The surface that this nanobody covered on uL23, a large ribosomal subunit protein from Candidatus Amesbacteria, was made up of the target's N-terminal segment, the end of a helix and a loop near the C-terminus. It mixed hydrophobic side chains with charged ones and exposed backbone. All the structures and every gain or loss in binding described here came from computation, and none was checked by experiment.

Target sequence: MILIRPIISEKSVSEAGKKKYTFQVEVSANKTQVKKAVEKAFDVKVVSVQTIVVPGKTYRTGKKWLISQKSDWKKAIVTVAGDKTIDLFEVGKSEK

Starting nanobody: EVQLVESGGGLVQAGGSLRLSCVASGISVSGGFLAWYRQPPGNERDWVATIIGDSIGYADSVKGRFTVSRDNAKNTLYLQMNSLEPEDTATYYCWDYRRRIWGQGTLVTVSS

Residues are numbered sequentially along each chain, with no antibody numbering scheme. In the starting model, the binder's Trp47, Thr50, Ile52, Ser55 and Tyr97 lay along the target's stretch from Leu3 to Pro6. At the helix, the binder's Phe33 and Ile52 met Phe42, and its Asp54 paired with Lys40. The binder's Phe33, Arg98 and Arg100 reached the target's loop from Asp87 to Val91. Each design carried one mutation and was compared with the parent sequence, meaning the best design up to that point.

In the serine 55 to glutamine variant, predicted recognition of the target was improved over the starting nanobody. This CDR2 serine had simply rested against the target's Leu3. Glutamine kept that contact and added hydrogen bonds to the backbone of Ile2 and Leu3, presumably because its longer side chain brought an amide within reach of the main chain. The mutation was carried forward into the parent sequence.

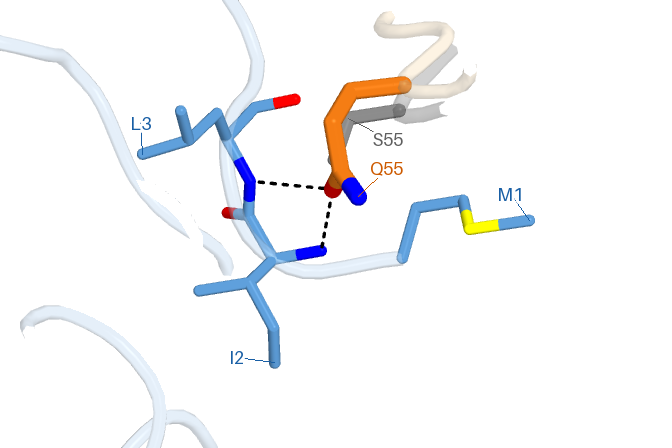
Serine 55 to glutamine beside the target's Met1, Ile2 and Leu3, with the old side chain in gray, the new one in orange and target residues in blue. Here and below, any dashes link polar atoms that lie close in one sampled model; the text follows the consensus of the predictions, so the two can differ.

The binder was next altered by changing isoleucine 56 to threonine, and its modelled grip on the target stayed about as it was. Both residues only grazed the target's Met1 and Leu3, so this CDR2 position probably had little hydrophobic contact to lose. A contact between the binder's Ile52 and the target's Pro6, present in the parent, disappeared without evident cost. The mutation was not kept.

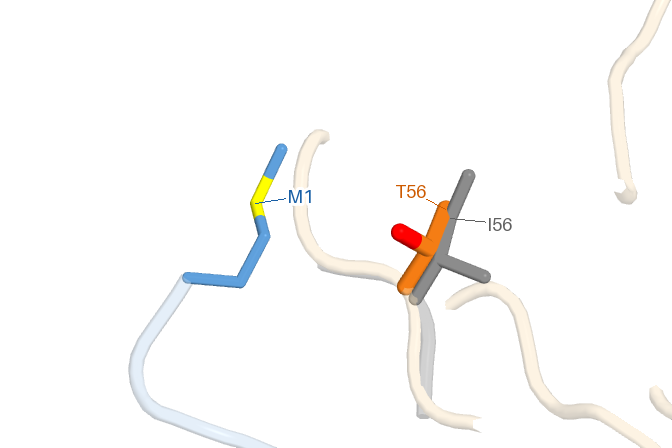
Isoleucine 56 to threonine, with the target's Met1.

The isoleucine 52 to threonine variant was predicted to bind the target worse. In the parent, this CDR2 isoleucine lay against the target's Arg5, Pro6 and Phe42, whereas threonine only brushed Met1 and the binder shifted. The binder's Trp47 and Thr50 came away from Arg5, and its Gln55 lost the hydrogen bond to Ile2. New contacts, from Thr50 to the target's Met1 and Ile4 backbone and from Trp95 to the target's Glu95, did not compensate. A hydroxyl was probably a poor match for this largely nonpolar patch, and isoleucine stayed.

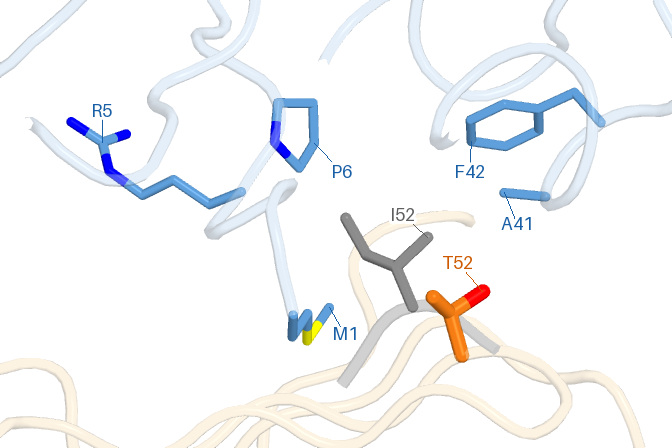
Isoleucine 52 to threonine among the target's Met1, Arg5, Pro6, Ala41 and Phe42.

Changing arginine 99 to threonine appeared to leave predicted affinity where it was. Although it sat in CDR3 between two interface arginines, this position made no lasting contact with the target in either form, which would explain why its charge was dispensable. The binder's Ile52 again let go of the target's Pro6, and the parent sequence was unchanged.

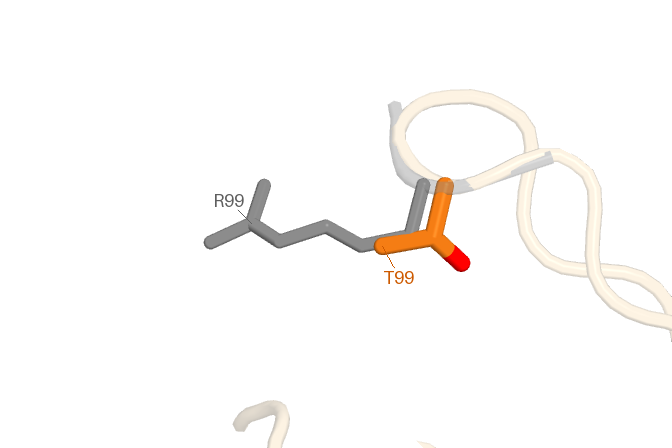
Arginine 99 to threonine, with no target residue near enough to be drawn.

In the arginine 100 to methionine variant, computed recognition of the target was far poorer than in the parent. The CDR3 arginine had hydrogen bonded to the backbone of the target's Leu88 and Glu90. With methionine the binder could not be placed reliably, so there were no new contacts to inspect. Methionine is long but cannot donate a side-chain hydrogen bond, a likely handicap against exposed backbone, and it was rejected.

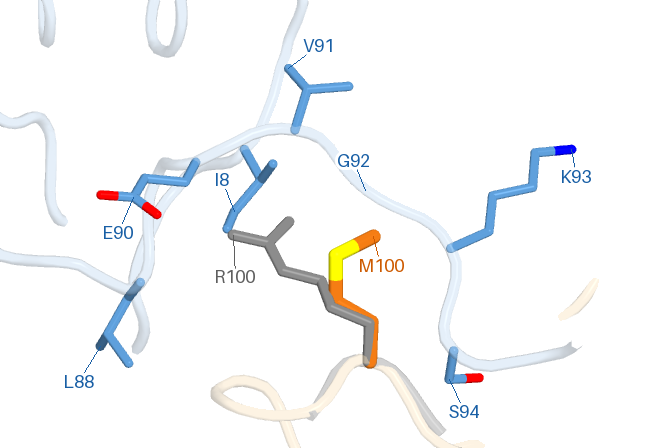
Arginine 100 to methionine, overlaid on the parent's pose near the target's Leu88 and Glu90 to Ser94.

Mutating threonine 50 to aspartate loosened the binder's predicted grip severely. Threonine, in CDR2, had lain against the target's Arg5, and the aspartate variant gave no dependable model of the complex. A negative charge beside an arginine can look attractive, but a carboxylate is costly to strip of water unless it finds well-placed partners, which may have been the trouble here. Threonine stayed.

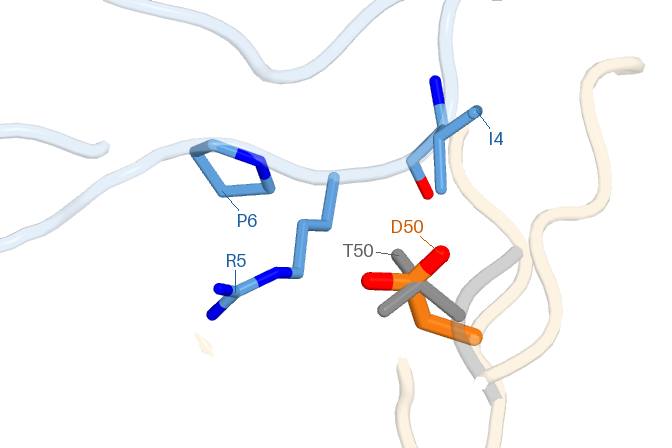
Threonine 50 to aspartate, overlaid on the parent's pose beside the target's Ile4, Arg5 and Pro6.

The arginine 100 to glutamine variant was expected to bind about as well as the parent. Its hydrogen bonds moved along the target's backbone, from Leu88 and Glu90 to Glu90 and Gly92, while the binder's Ile52 lost contact with the target's Pro6. Taken with methionine, this suggested that the position needed a hydrogen bond donor more than a positive charge. With no gain, the mutation was not adopted.

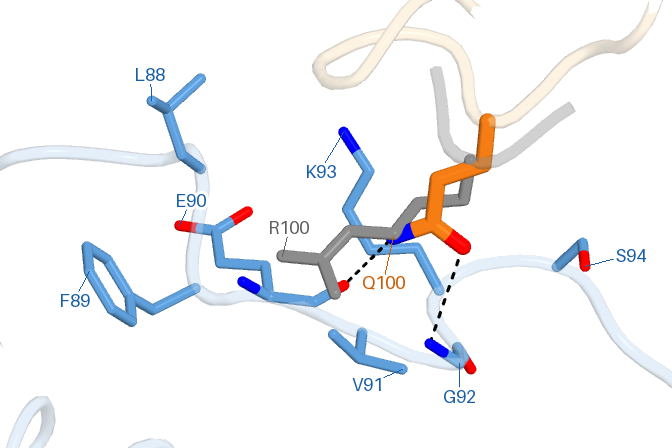
Arginine 100 to glutamine along the target's loop from Leu88 to Ser94.

Changing isoleucine 56 to leucine seemed to leave modelled affinity unchanged. Leucine settled against the target's Met1, where isoleucine had made only glancing contact with Met1 and Leu3. Chain ends are often mobile, so closer packing there may have been worth little, and the parent kept isoleucine.

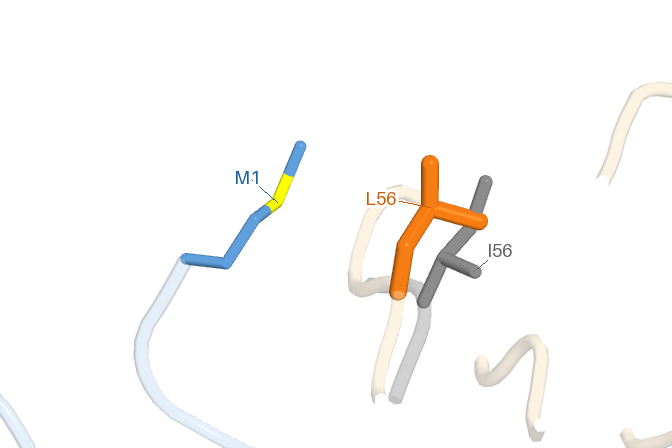
Isoleucine 56 to leucine next to the target's Met1.

In the glycine 57 to phenylalanine variant, predicted recognition was much poorer than in the parent. The CDR2 glycine had just skimmed the target's Ile4, and with phenylalanine no trustworthy binding arrangement emerged. There may have been no room for a ring, or the binder's backbone may have needed glycine's flexibility. This one substitution could not distinguish the two, and glycine was retained.

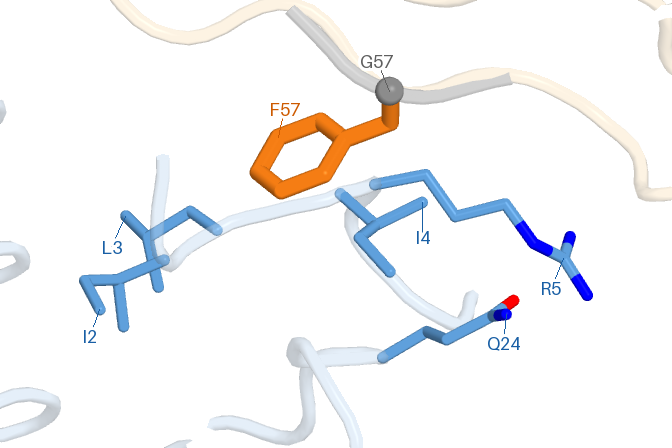
Glycine 57 to phenylalanine, overlaid on the parent's pose near the target's Ile2 to Arg5 and Gln24.

The binder was then altered by changing aspartate 54 to leucine, which greatly weakened its computed hold on the target. This CDR2 aspartate had formed a salt bridge with Lys40 on the target's helix. Leucine could offer the lysine neither a charge nor a hydrogen bond, a plausible reason why the position of the binder became uncertain. The mutation was discarded.

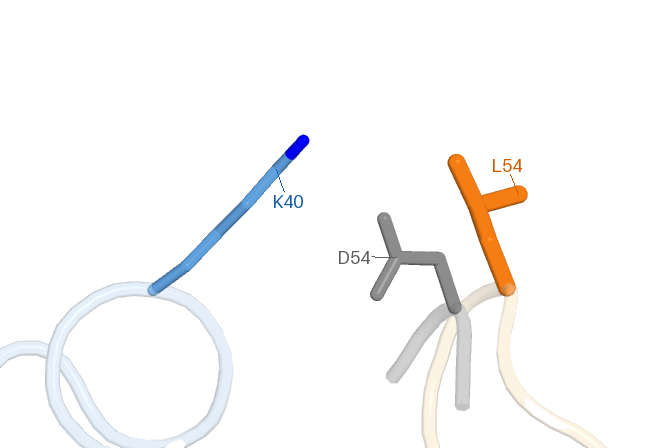
Aspartate 54 to leucine, with the target's Lys40.

The threonine 50 to valine variant was predicted to bind far worse. Valine has nearly the same shape as threonine, with a methyl in place of the hydroxyl, yet the packing on the target's Arg5 gave way to a complex that could not be modelled with confidence. That pointed to a role for the hydroxyl, although the parent's contacts did not reveal one. Valine was not kept.

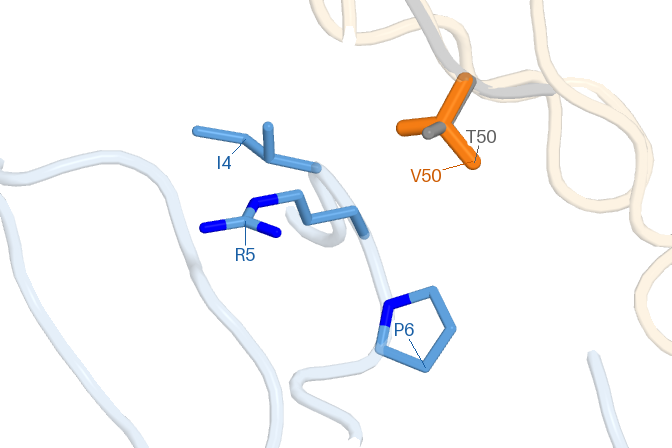
Threonine 50 to valine, overlaid on the parent's pose beside the target's Ile4, Arg5 and Pro6.

Changing threonine 50 to arginine also appeared to leave predicted affinity much lower, again without a reliable model. It would have put a long, positive side chain where threonine met the target's own Arg5, inviting both crowding and repulsion. Since aspartate and valine had fared badly too, the simplest inference was that the site suited a small, uncharged, polar residue. Threonine remained.

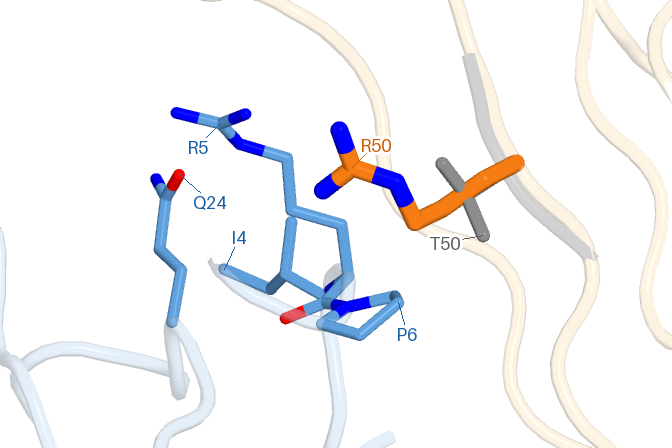
Threonine 50 to arginine, overlaid on the parent's pose near the target's Ile4, Arg5, Pro6 and Gln24.

In the aspartate 54 to asparagine variant, modelled recognition was poorer than in the parent. The salt bridge to the target's Lys40 was gone, and asparagine made only a faint contact with Met1. Asparagine preserves aspartate's size and much of its polarity, so this result and the larger loss with leucine both implicated the negative charge. The parent kept aspartate.

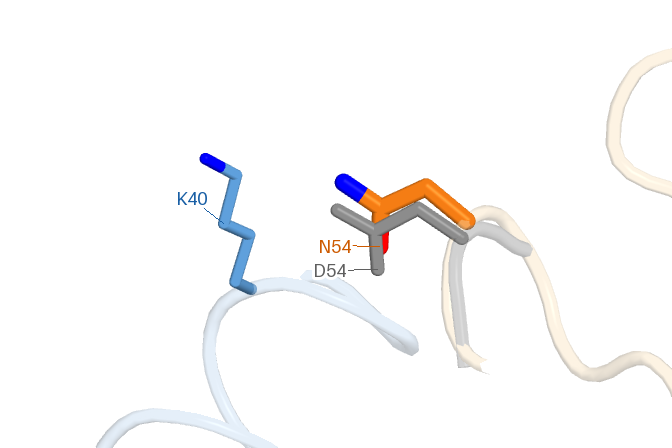
Aspartate 54 to asparagine, with the target's Lys40.

Mutating isoleucine 101 to valine kept the binder's predicted grip about the same. Neither residue at this CDR3 position held a consistent contact with the target. The contact between the binder's Ile52 and the target's Pro6 dropped out once more, and its loss in several neutral designs suggested that it was marginal. The mutation was left behind.

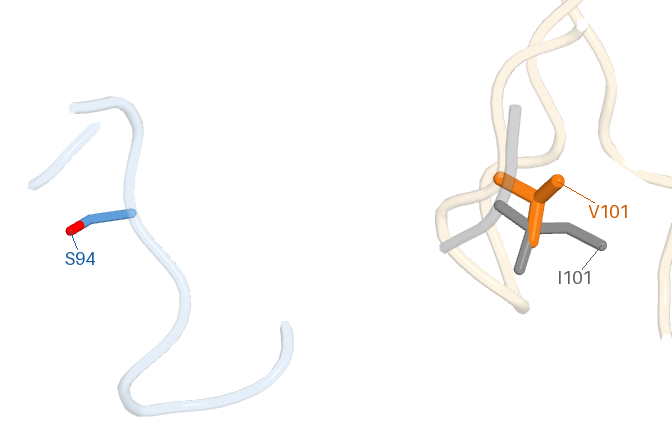
Isoleucine 101 to valine, with the target's Ser94.

The arginine 100 to asparagine variant was expected to bind much worse than the parent. Where arginine had bonded to the backbone of the target's Leu88 and Glu90, asparagine yielded no convincing placement of the binder. It carries the same amide as the tolerated glutamine on a chain one carbon shorter, so it probably could not reach the loop. It was not adopted.

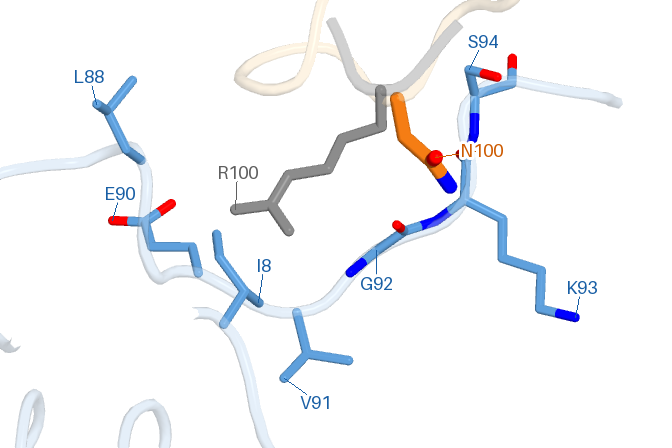
Arginine 100 to asparagine, overlaid on the parent's pose near the target's Leu88 and Glu90 to Ser94.

Changing isoleucine 52 to valine seemed to leave computed affinity about where it was, although the binder shifted. Instead of packing on the target's Arg5, Pro6 and Phe42, valine lightly touched Met1, Ala41 and Phe42. The binder's Trp47 and Thr50 left Arg5 and its Gln55 stopped packing on Leu3, but its Phe33 moved onto the target's Arg5, Pro6 and Phe23, which may have made up the difference. As the similarly shaped threonine had done worse, nonpolar character probably mattered more than exact size. Isoleucine stayed in the parent.

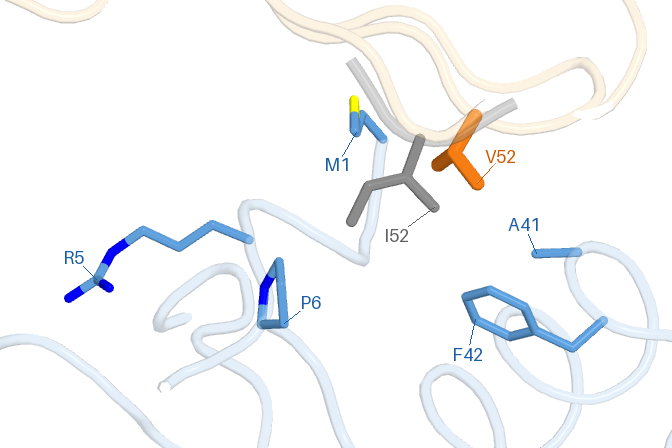
Isoleucine 52 to valine among the target's Met1, Arg5, Pro6, Ala41 and Phe42.

In the arginine 100 to lysine variant, predicted recognition was improved over the parent. Lysine kept the hydrogen bond to the backbone of the target's Leu88, though not the one to Glu90 in this model, so the contacts did not explain the gain. It did fit the pattern of a long side chain ending in a hydrogen bond donor. Lys100 joined Gln55 in the parent sequence.

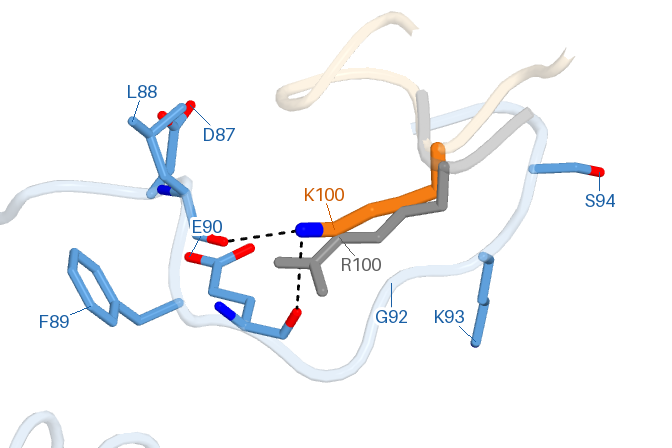
Arginine 100 to lysine beside the target's Asp87 to Glu90 and Gly92 to Ser94.

The binder was altered by changing phenylalanine 33 to serine, and its modelled grip tightened. The CDR1 phenylalanine had lain against the target's Phe42 and Leu88, while serine touched only Leu88. Losing an aromatic contact would normally be a cost. The ring may have been crowding the interface, but the contacts alone did not account for the result. Ser33 was carried forward.

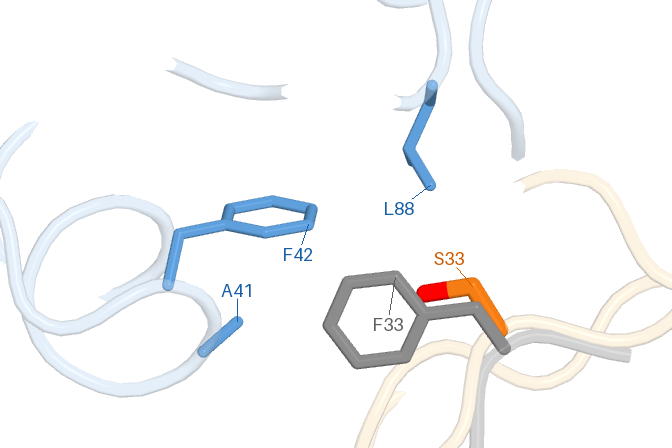
Phenylalanine 33 to serine near the target's Ala41, Phe42 and Leu88.

The arginine 98 to lysine variant was predicted to bind about as well as this updated parent. Both CDR3 residues lay against the target's Asp87 and formed a salt bridge with it, so either positive side chain seemed to serve. The parent kept arginine.

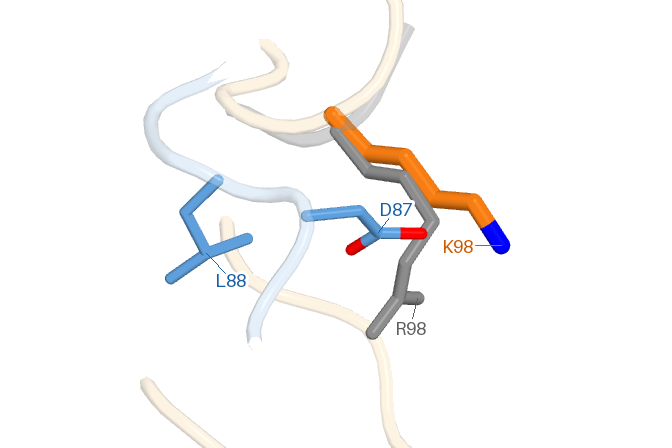
Arginine 98 to lysine beside the target's Asp87 and Leu88.

The best design overall therefore combined serine 55 to glutamine, arginine 100 to lysine and phenylalanine 33 to serine. It was predicted to bind far better than the starting nanobody, with moderate confidence in the modelled interface. In that model, Lys100 hydrogen bonded to the backbone of both Leu88 and Glu90 on the target and rested against Gly92.

Final nanobody: EVQLVESGGGLVQAGGSLRLSCVASGISVSGGSLAWYRQPPGNERDWVATIIGDQIGYADSVKGRFTVSRDNAKNTLYLQMNSLEPEDTATYYCWDYRRKIWGQGTLVTVSS

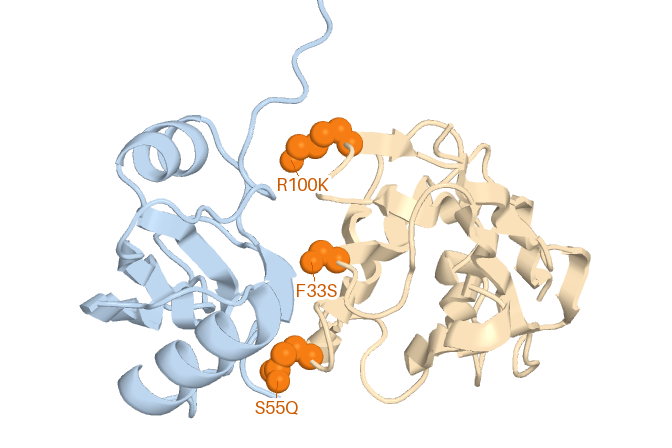
The whole final complex, with the target in pale blue, the binder in pale orange and the side chains that differ from the start as orange spheres.

Taken together, the predictions favored a binder that engaged exposed backbone near both ends of the target. That meant glutamine at binder position 55 for the target's Ile2 and Leu3, and a long hydrogen bond donor at 100, lysine best of those tried, for the loop around Leu88 and Glu90. They favored a negative charge at 54 opposite the target's Lys40, and either positive residue served at 98 opposite Asp87. In between, they preferred threonine at 50 against the target's Arg5, a nonpolar residue at 52 near Phe42, glycine at 57, and serine over phenylalanine at 33. The binder's Trp47 and Tyr97 also packed on the target but were never varied, while the changes tried at 56, 99 and 101 made little difference. The choices to avoid, on these predictions, were a charged residue or valine at 50, threonine at 52, loss of the charge at 54, a bulky ring at 57, and a short or nonpolar side chain at 100.